# A nanobody against a surface of acids and aromatic rings

Carboxylates and aromatic rings ask different things of a binding partner. A buried carboxylate needs hydrogen bonds or a countercharge to replace the water it loses, while a ring offers a broad face for nonpolar packing. The site considered here, on a DUF2958 domain-containing protein from Undibacterium sp. KW1, mixes the two across loops, strands and a short stretch of helix. The binder is a nanobody (VHH). All structures are computer models, and all effects on binding are predicted from them, not measured.

Target sequence: MQQQNKLIEAVAARLKDYPLYSQEDSAGNPMIAARLFNAAGSGTWYLSEFDGERIAFGYVTGLDYDEWGYVDLQEMAAIQFSGWHCIEVDLHFTPCRFLDLPPST

Starting nanobody: EVQLVESGGGLVQPGGSLRLSCTTSTSGGILNSMGWYRQAPGKQRELVASISVLGSTKYADSMKGRFTISRDNARNTVFLEMNNLTTEDTAVYYCNARLTTGHKEAEDYWGQGTQVTVSS

Numbering is sequential along each chain and follows no antibody scheme. At the outset, CDR1 uses I30 and N32 to contact target G28, E67 and W68. In CDR2, S52 hydrogen-bonds to target D66, while V53 and L54 lie against target Y59 and F98. In CDR3, R98 forms a salt bridge with target E67, and H103 sits among target Y21, E24, E49 and F57.

Each variant makes one substitution in the parent sequence, the best design up to that point, and is compared with it.

## Across the three binding loops

H103R, in CDR3, leaves predicted binding about the same. Arginine keeps most of the histidine's packing and replaces its hydrogen bond to target E49 with a salt bridge. However, the backbone hydrogen bond to target Y70 disappears and CDR2 loses several contacts, which may offset the charge pair. H103 stays.

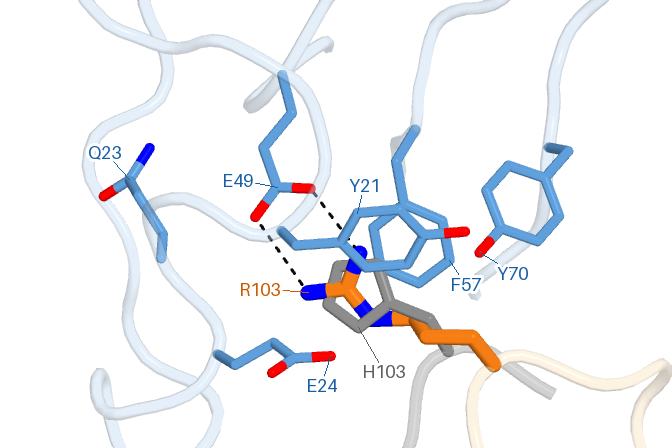
H103R near target Y21, E24, E49, F57 and Y70, with the old side chain in gray, the new one in orange and target residues in blue. These views use one predicted model apiece and draw its polar contacts as dashes; the text follows the consensus of the predictions, so the two can differ.

S52W, in CDR2, is predicted to diminish binding. Tryptophan still touches target D66, but hydrogen-bonds to its backbone instead of its side chain. Nearby, binder L54 loses its packing against target L101 and its backbone bond to target S104, suggesting that the bulky indole displaces the loop. Serine is retained.

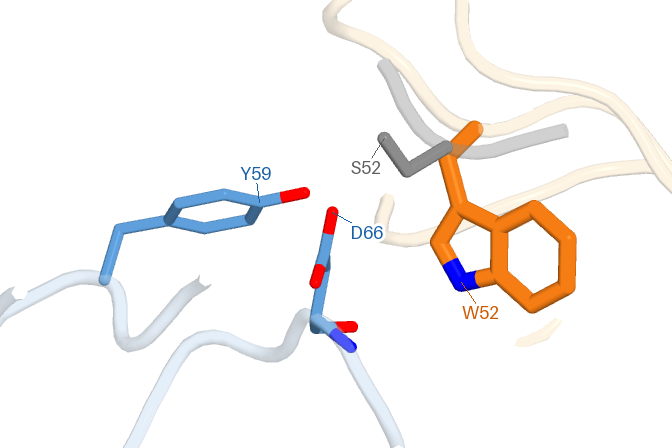
S52W beside target Y59 and D66.

L31Y, in CDR1, comes out behind in the prediction. Neither residue makes a lasting contact with the target, so any effect is probably indirect. Neighboring binder I30 leaves target W68, and contacts in both other loops lapse, though the cause is unclear. The parent keeps leucine.

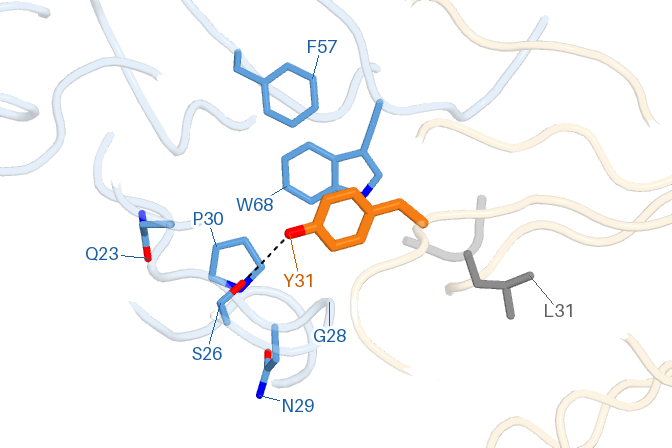
L31Y with target G28, P30, F57 and W68.

For G102L, in CDR3, the predicted effect is neutral. Glycine only grazes target E24, whereas leucine rests against both E24 and Y21. Binder S52, meanwhile, loses contact with target D66. There is room for a larger side chain, but this added nonpolar surface brings no net gain and is not adopted.

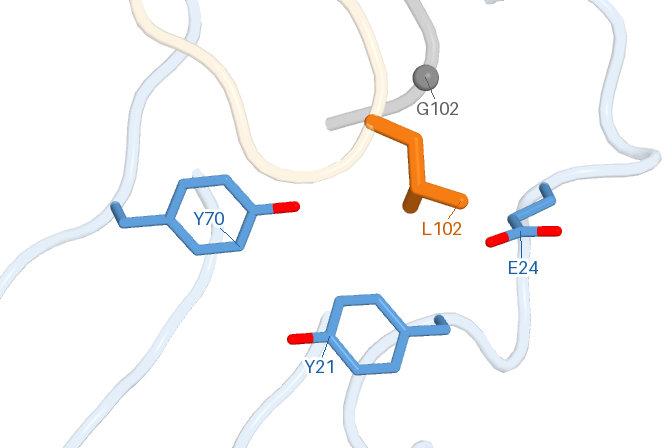
G102L next to target Y21, E24 and Y70.

G102S likewise comes out level in the prediction. Serine merely brushes target Y70, and adjacent binder H103 exchanges its hydrogen bond to target E49 for one to E24. The hydroxyl finds no steady partner, and glycine remains.

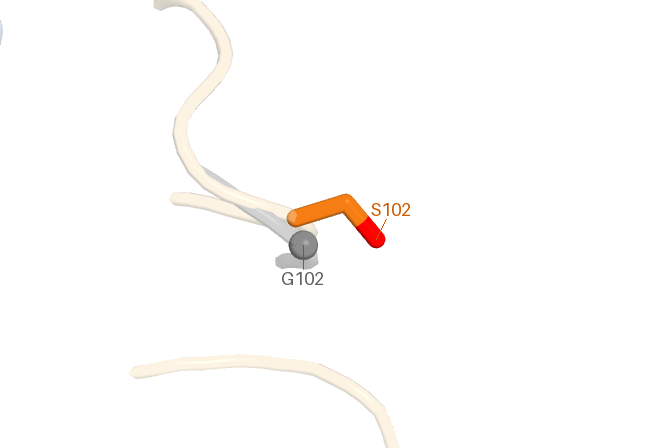
G102S, with no target residue near enough to be drawn.

## CDR2, the acidic loop and the target's C-terminal region

L54E is predicted to diminish binding sharply. Leucine nestles against target Y59, F98 and L101, and its backbone hydrogen-bonds to that of target S104. The glutamate variant has no reliable modelled pose, so its contacts cannot be read. Burying a charge in this hydrophobic patch is a plausible cost, and leucine stays.

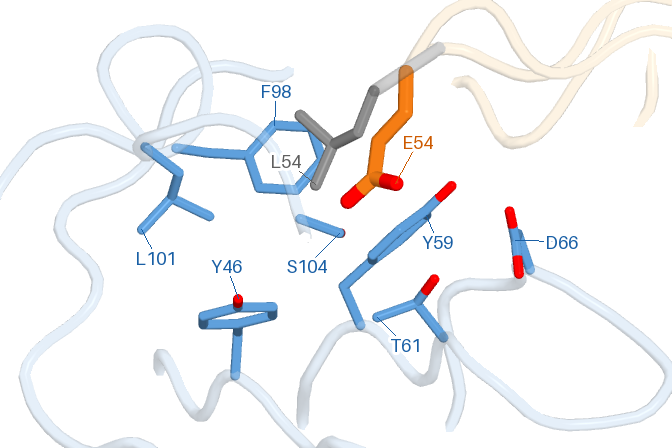
L54E among target Y59, F98, L101 and S104.

S52T makes no appreciable difference to predicted binding. Threonine keeps a hydroxyl but loses serine's hydrogen bond to target D66, and only skims D66 and Y59. Although binder L54 also loses contacts, T100 in CDR3 gains some with target F57 and W68, perhaps compensating. The parent is unchanged.

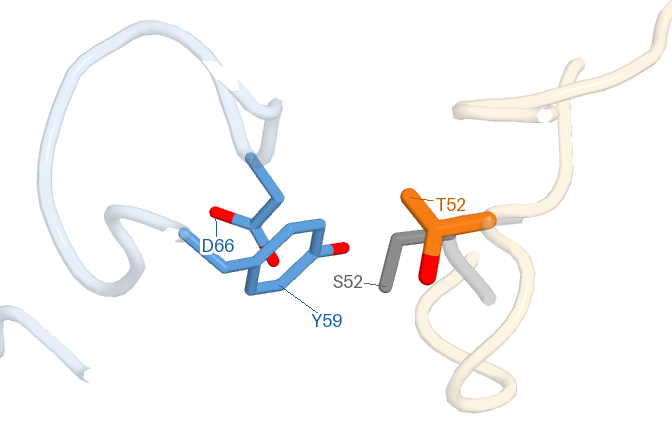
T52 and the original serine of the S52T variant, beside target Y59 and D66.

The predicted effect of S56D is negative. Serine lies at the edge of the interface, in faint contact with target D66, S104 and T105. The aspartate variant cannot be placed with confidence, but repulsion between its carboxylate and D66 is a reasonable inference. It is discarded.

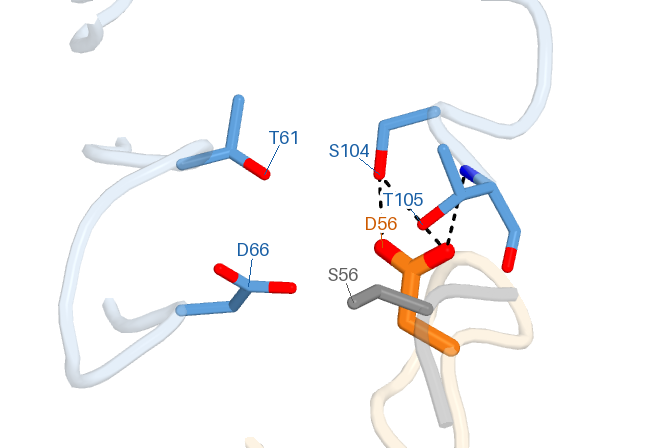
S56D near target D66, S104 and T105.

L54F falls far behind in the prediction. Phenylalanine is hydrophobic like leucine, yet no dependable pose emerges to replace the packing against target Y59, F98 and L101. A wide, rigid ring may fit this patch less well than a branched aliphatic chain. L54 is kept.

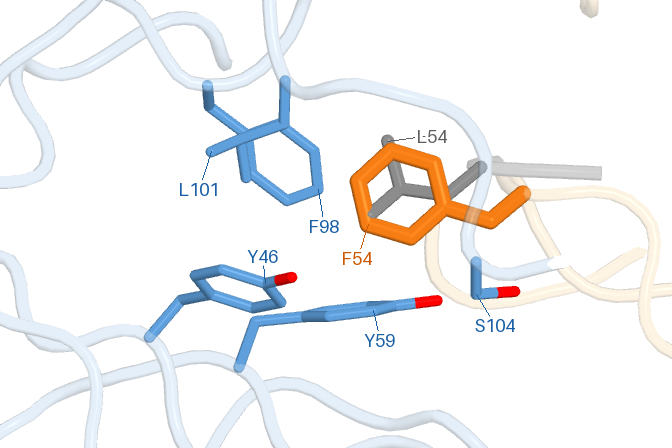
L54F with target Y59, F98, L101 and S104.

S56R is predicted to boost binding. Where serine hardly reaches the target, arginine forms a salt bridge with D66, hydrogen-bonds to the backbone of L63, and lies along G62, S104 and T105. Its own backbone also bonds to that of target S104. Together with the aspartate result, this suggests that a long, positive side chain complements the acidic loop. R56 enters the parent sequence.

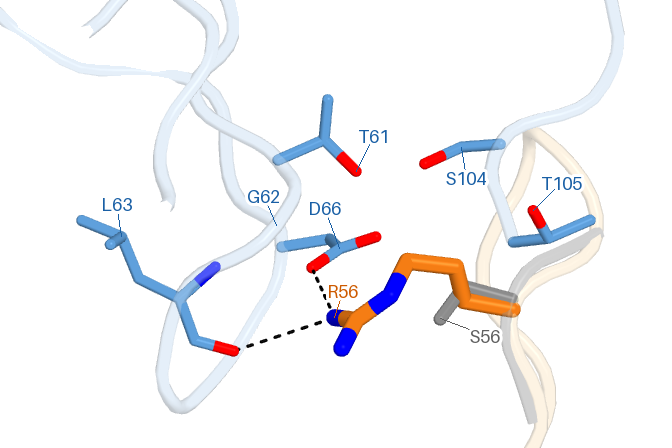
S56R among target G62, L63, D66, S104 and T105.

## CDR3 and the pocket around target E49

G102Y comes out ahead in the prediction. In place of glycine's glancing contact with target E24, tyrosine packs against Y21, E24, E49 and F57 and hydrogen-bonds to E49. It partly displaces binder H103, which gives up its E24 and E49 contacts. Binder I30 also gains contact with target F57, and T100 bonds to the backbone of target W68.

Leucine supplies only nonpolar bulk here, and serine only a short hydroxyl. Tyrosine probably suits the mixed pocket because its ring packs while carrying a hydroxyl out to the carboxylate. Y102 joins R56 in the parent sequence.

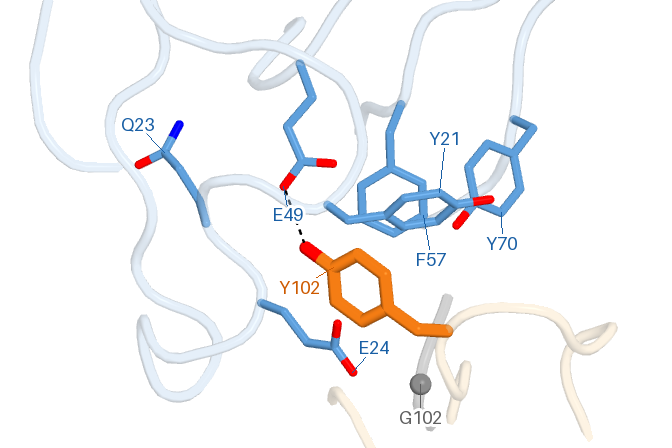
G102Y with target Y21, E24, E49, F57 and Y70.

## CDR2 on either side of target Y59

With S52N, the predicted effect is negative. Asparagine preserves the hydrogen bond to target D66 but not the packing. Binder L54 loses its backbone bond to target S104, and binder R56 loses target G62 and L63. The longer amide may unsettle its neighbors, so serine stays.

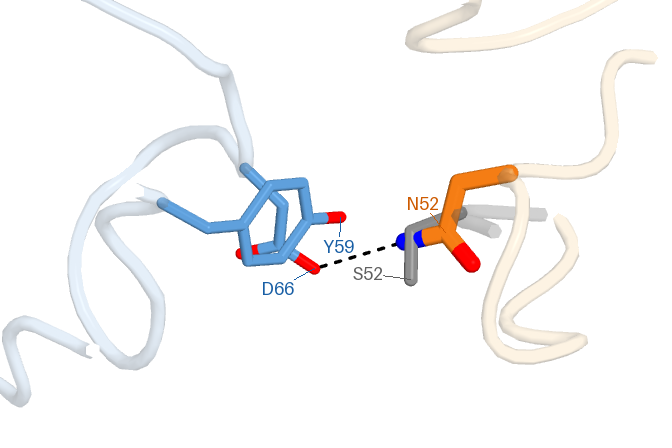
S52N next to target Y59 and D66.

L54Y is predicted to diminish binding severely, and the variant yields no trustworthy pose. Tyrosine brings both a ring and a polar tip to leucine's place against target Y59, F98 and L101, plausibly mismatching it in shape and polarity. It is set aside.

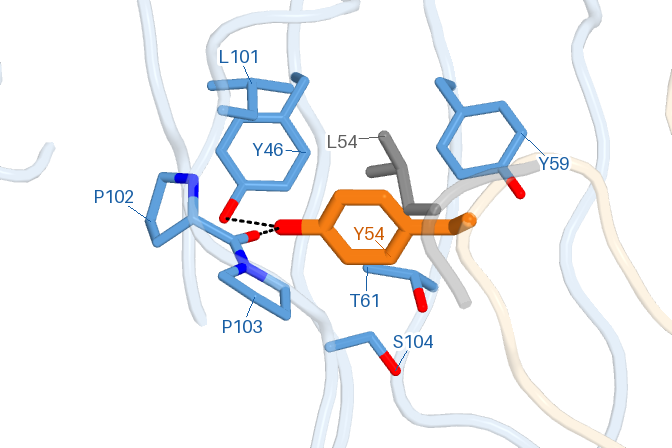
L54Y near target Y59, L101, P103 and S104.

L54F, now made in the parent carrying R56 and Y102, comes out behind in the prediction, though by less than before. This time a pose is available: phenylalanine touches the same three target residues as leucine but lacks the backbone bond to target S104. Binder S52, V53 and R56 each lose a packing contact. The ring appears to fit only at the expense of the surrounding loop, and leucine is retained.

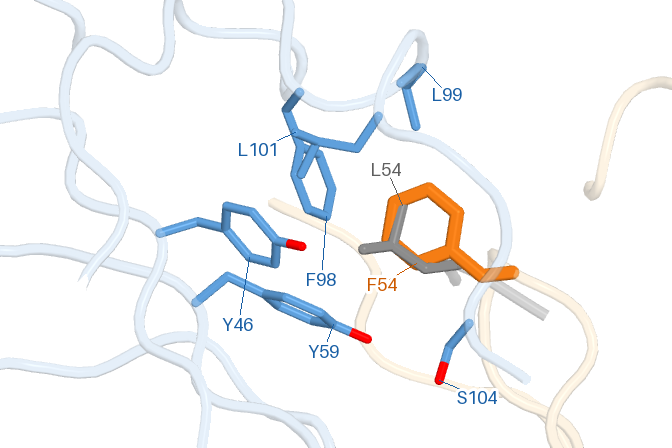
L54F against target Y59, F98 and L101, with S104 also drawn.

## CDR1 and CDR2 along the target's D66–W68 segment

The predicted effect of I30F is positive. In the parent, isoleucine contacts target F57 and W68. Phenylalanine keeps both and extends to target G28 and P30, so a flat ring seems to cover this aromatic and proline surface more fully.

Binder Y102 also gains hydrogen bonds with target E24 and Y70, and framework R75 meets target L99. Against these gains, binder R56 loses target G62 and L63, and H103 leaves target Y21. F30 is carried forward.

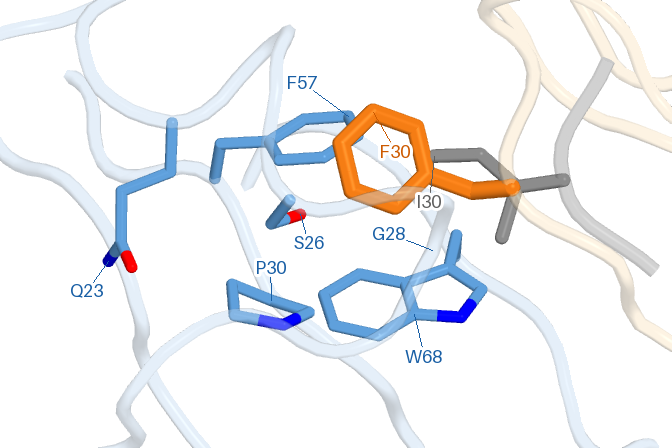
I30F with target G28, P30, F57 and W68.

S52V neither boosts nor diminishes predicted binding noticeably. Valine packs against target D66 without serine's hydrogen bond. Binder R56 gains a bond with target S104 but packs less against D66. Since threonine and valine are tolerated while asparagine and tryptophan are not, compactness appears to matter more here than hydrogen bonding. S52 remains.

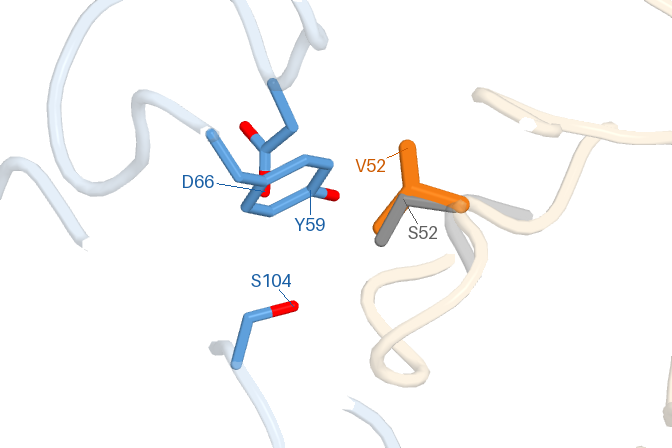
S52V beside target Y59, D66 and S104.

## The assembled interface

The best design combines I30F, S56R and G102Y. It comes out far ahead of the starting nanobody in the prediction, and its interface is modelled with confidence.

Final nanobody: EVQLVESGGGLVQPGGSLRLSCTTSTSGGFLNSMGWYRQAPGKQRELVASISVLGRTKYADSMKGRFTISRDNARNTVFLEMNNLTTEDTAVYYCNARLTTYHKEAEDYWGQGTQVTVSS

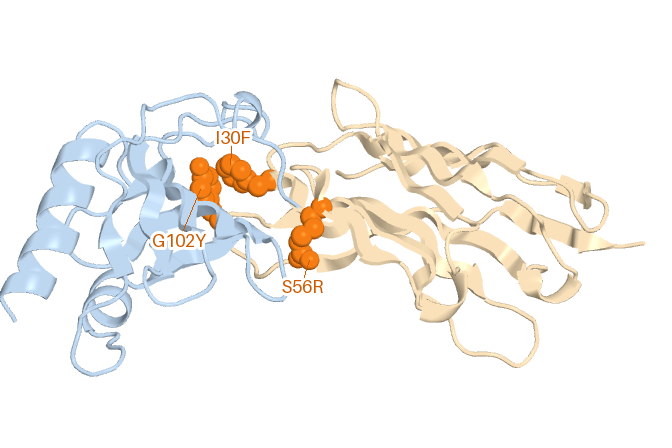
The final complex, with the target in pale blue, the binder in pale orange and the side chains that differ from the start as orange spheres.

## What the target asks of a binder

The predictions favor aromatic side chains at two binder positions: phenylalanine at 30, covering target P30, F57 and W68, and tyrosine at 102, packing against target Y21 and F57 while bonding to E49. They favor arginine at 56, opposite target D66. Position 54 does best with leucine against target Y59, F98 and L101, and position 52 with a compact residue such as serine, threonine or valine.

Binder N32, V53, R98, T100 and A106 also support the modelled interface, along with K58 and R75, which bond to the target's backbone. None is varied, so their preferences remain unknown.

The predictions disfavor an acid at 54 or 56, a ring at 54, asparagine or tryptophan at 52, and tyrosine at 31. Overall, they favor extending side chains where the target offers a matching ring or charge, while preserving the fit of CDR2 around L54.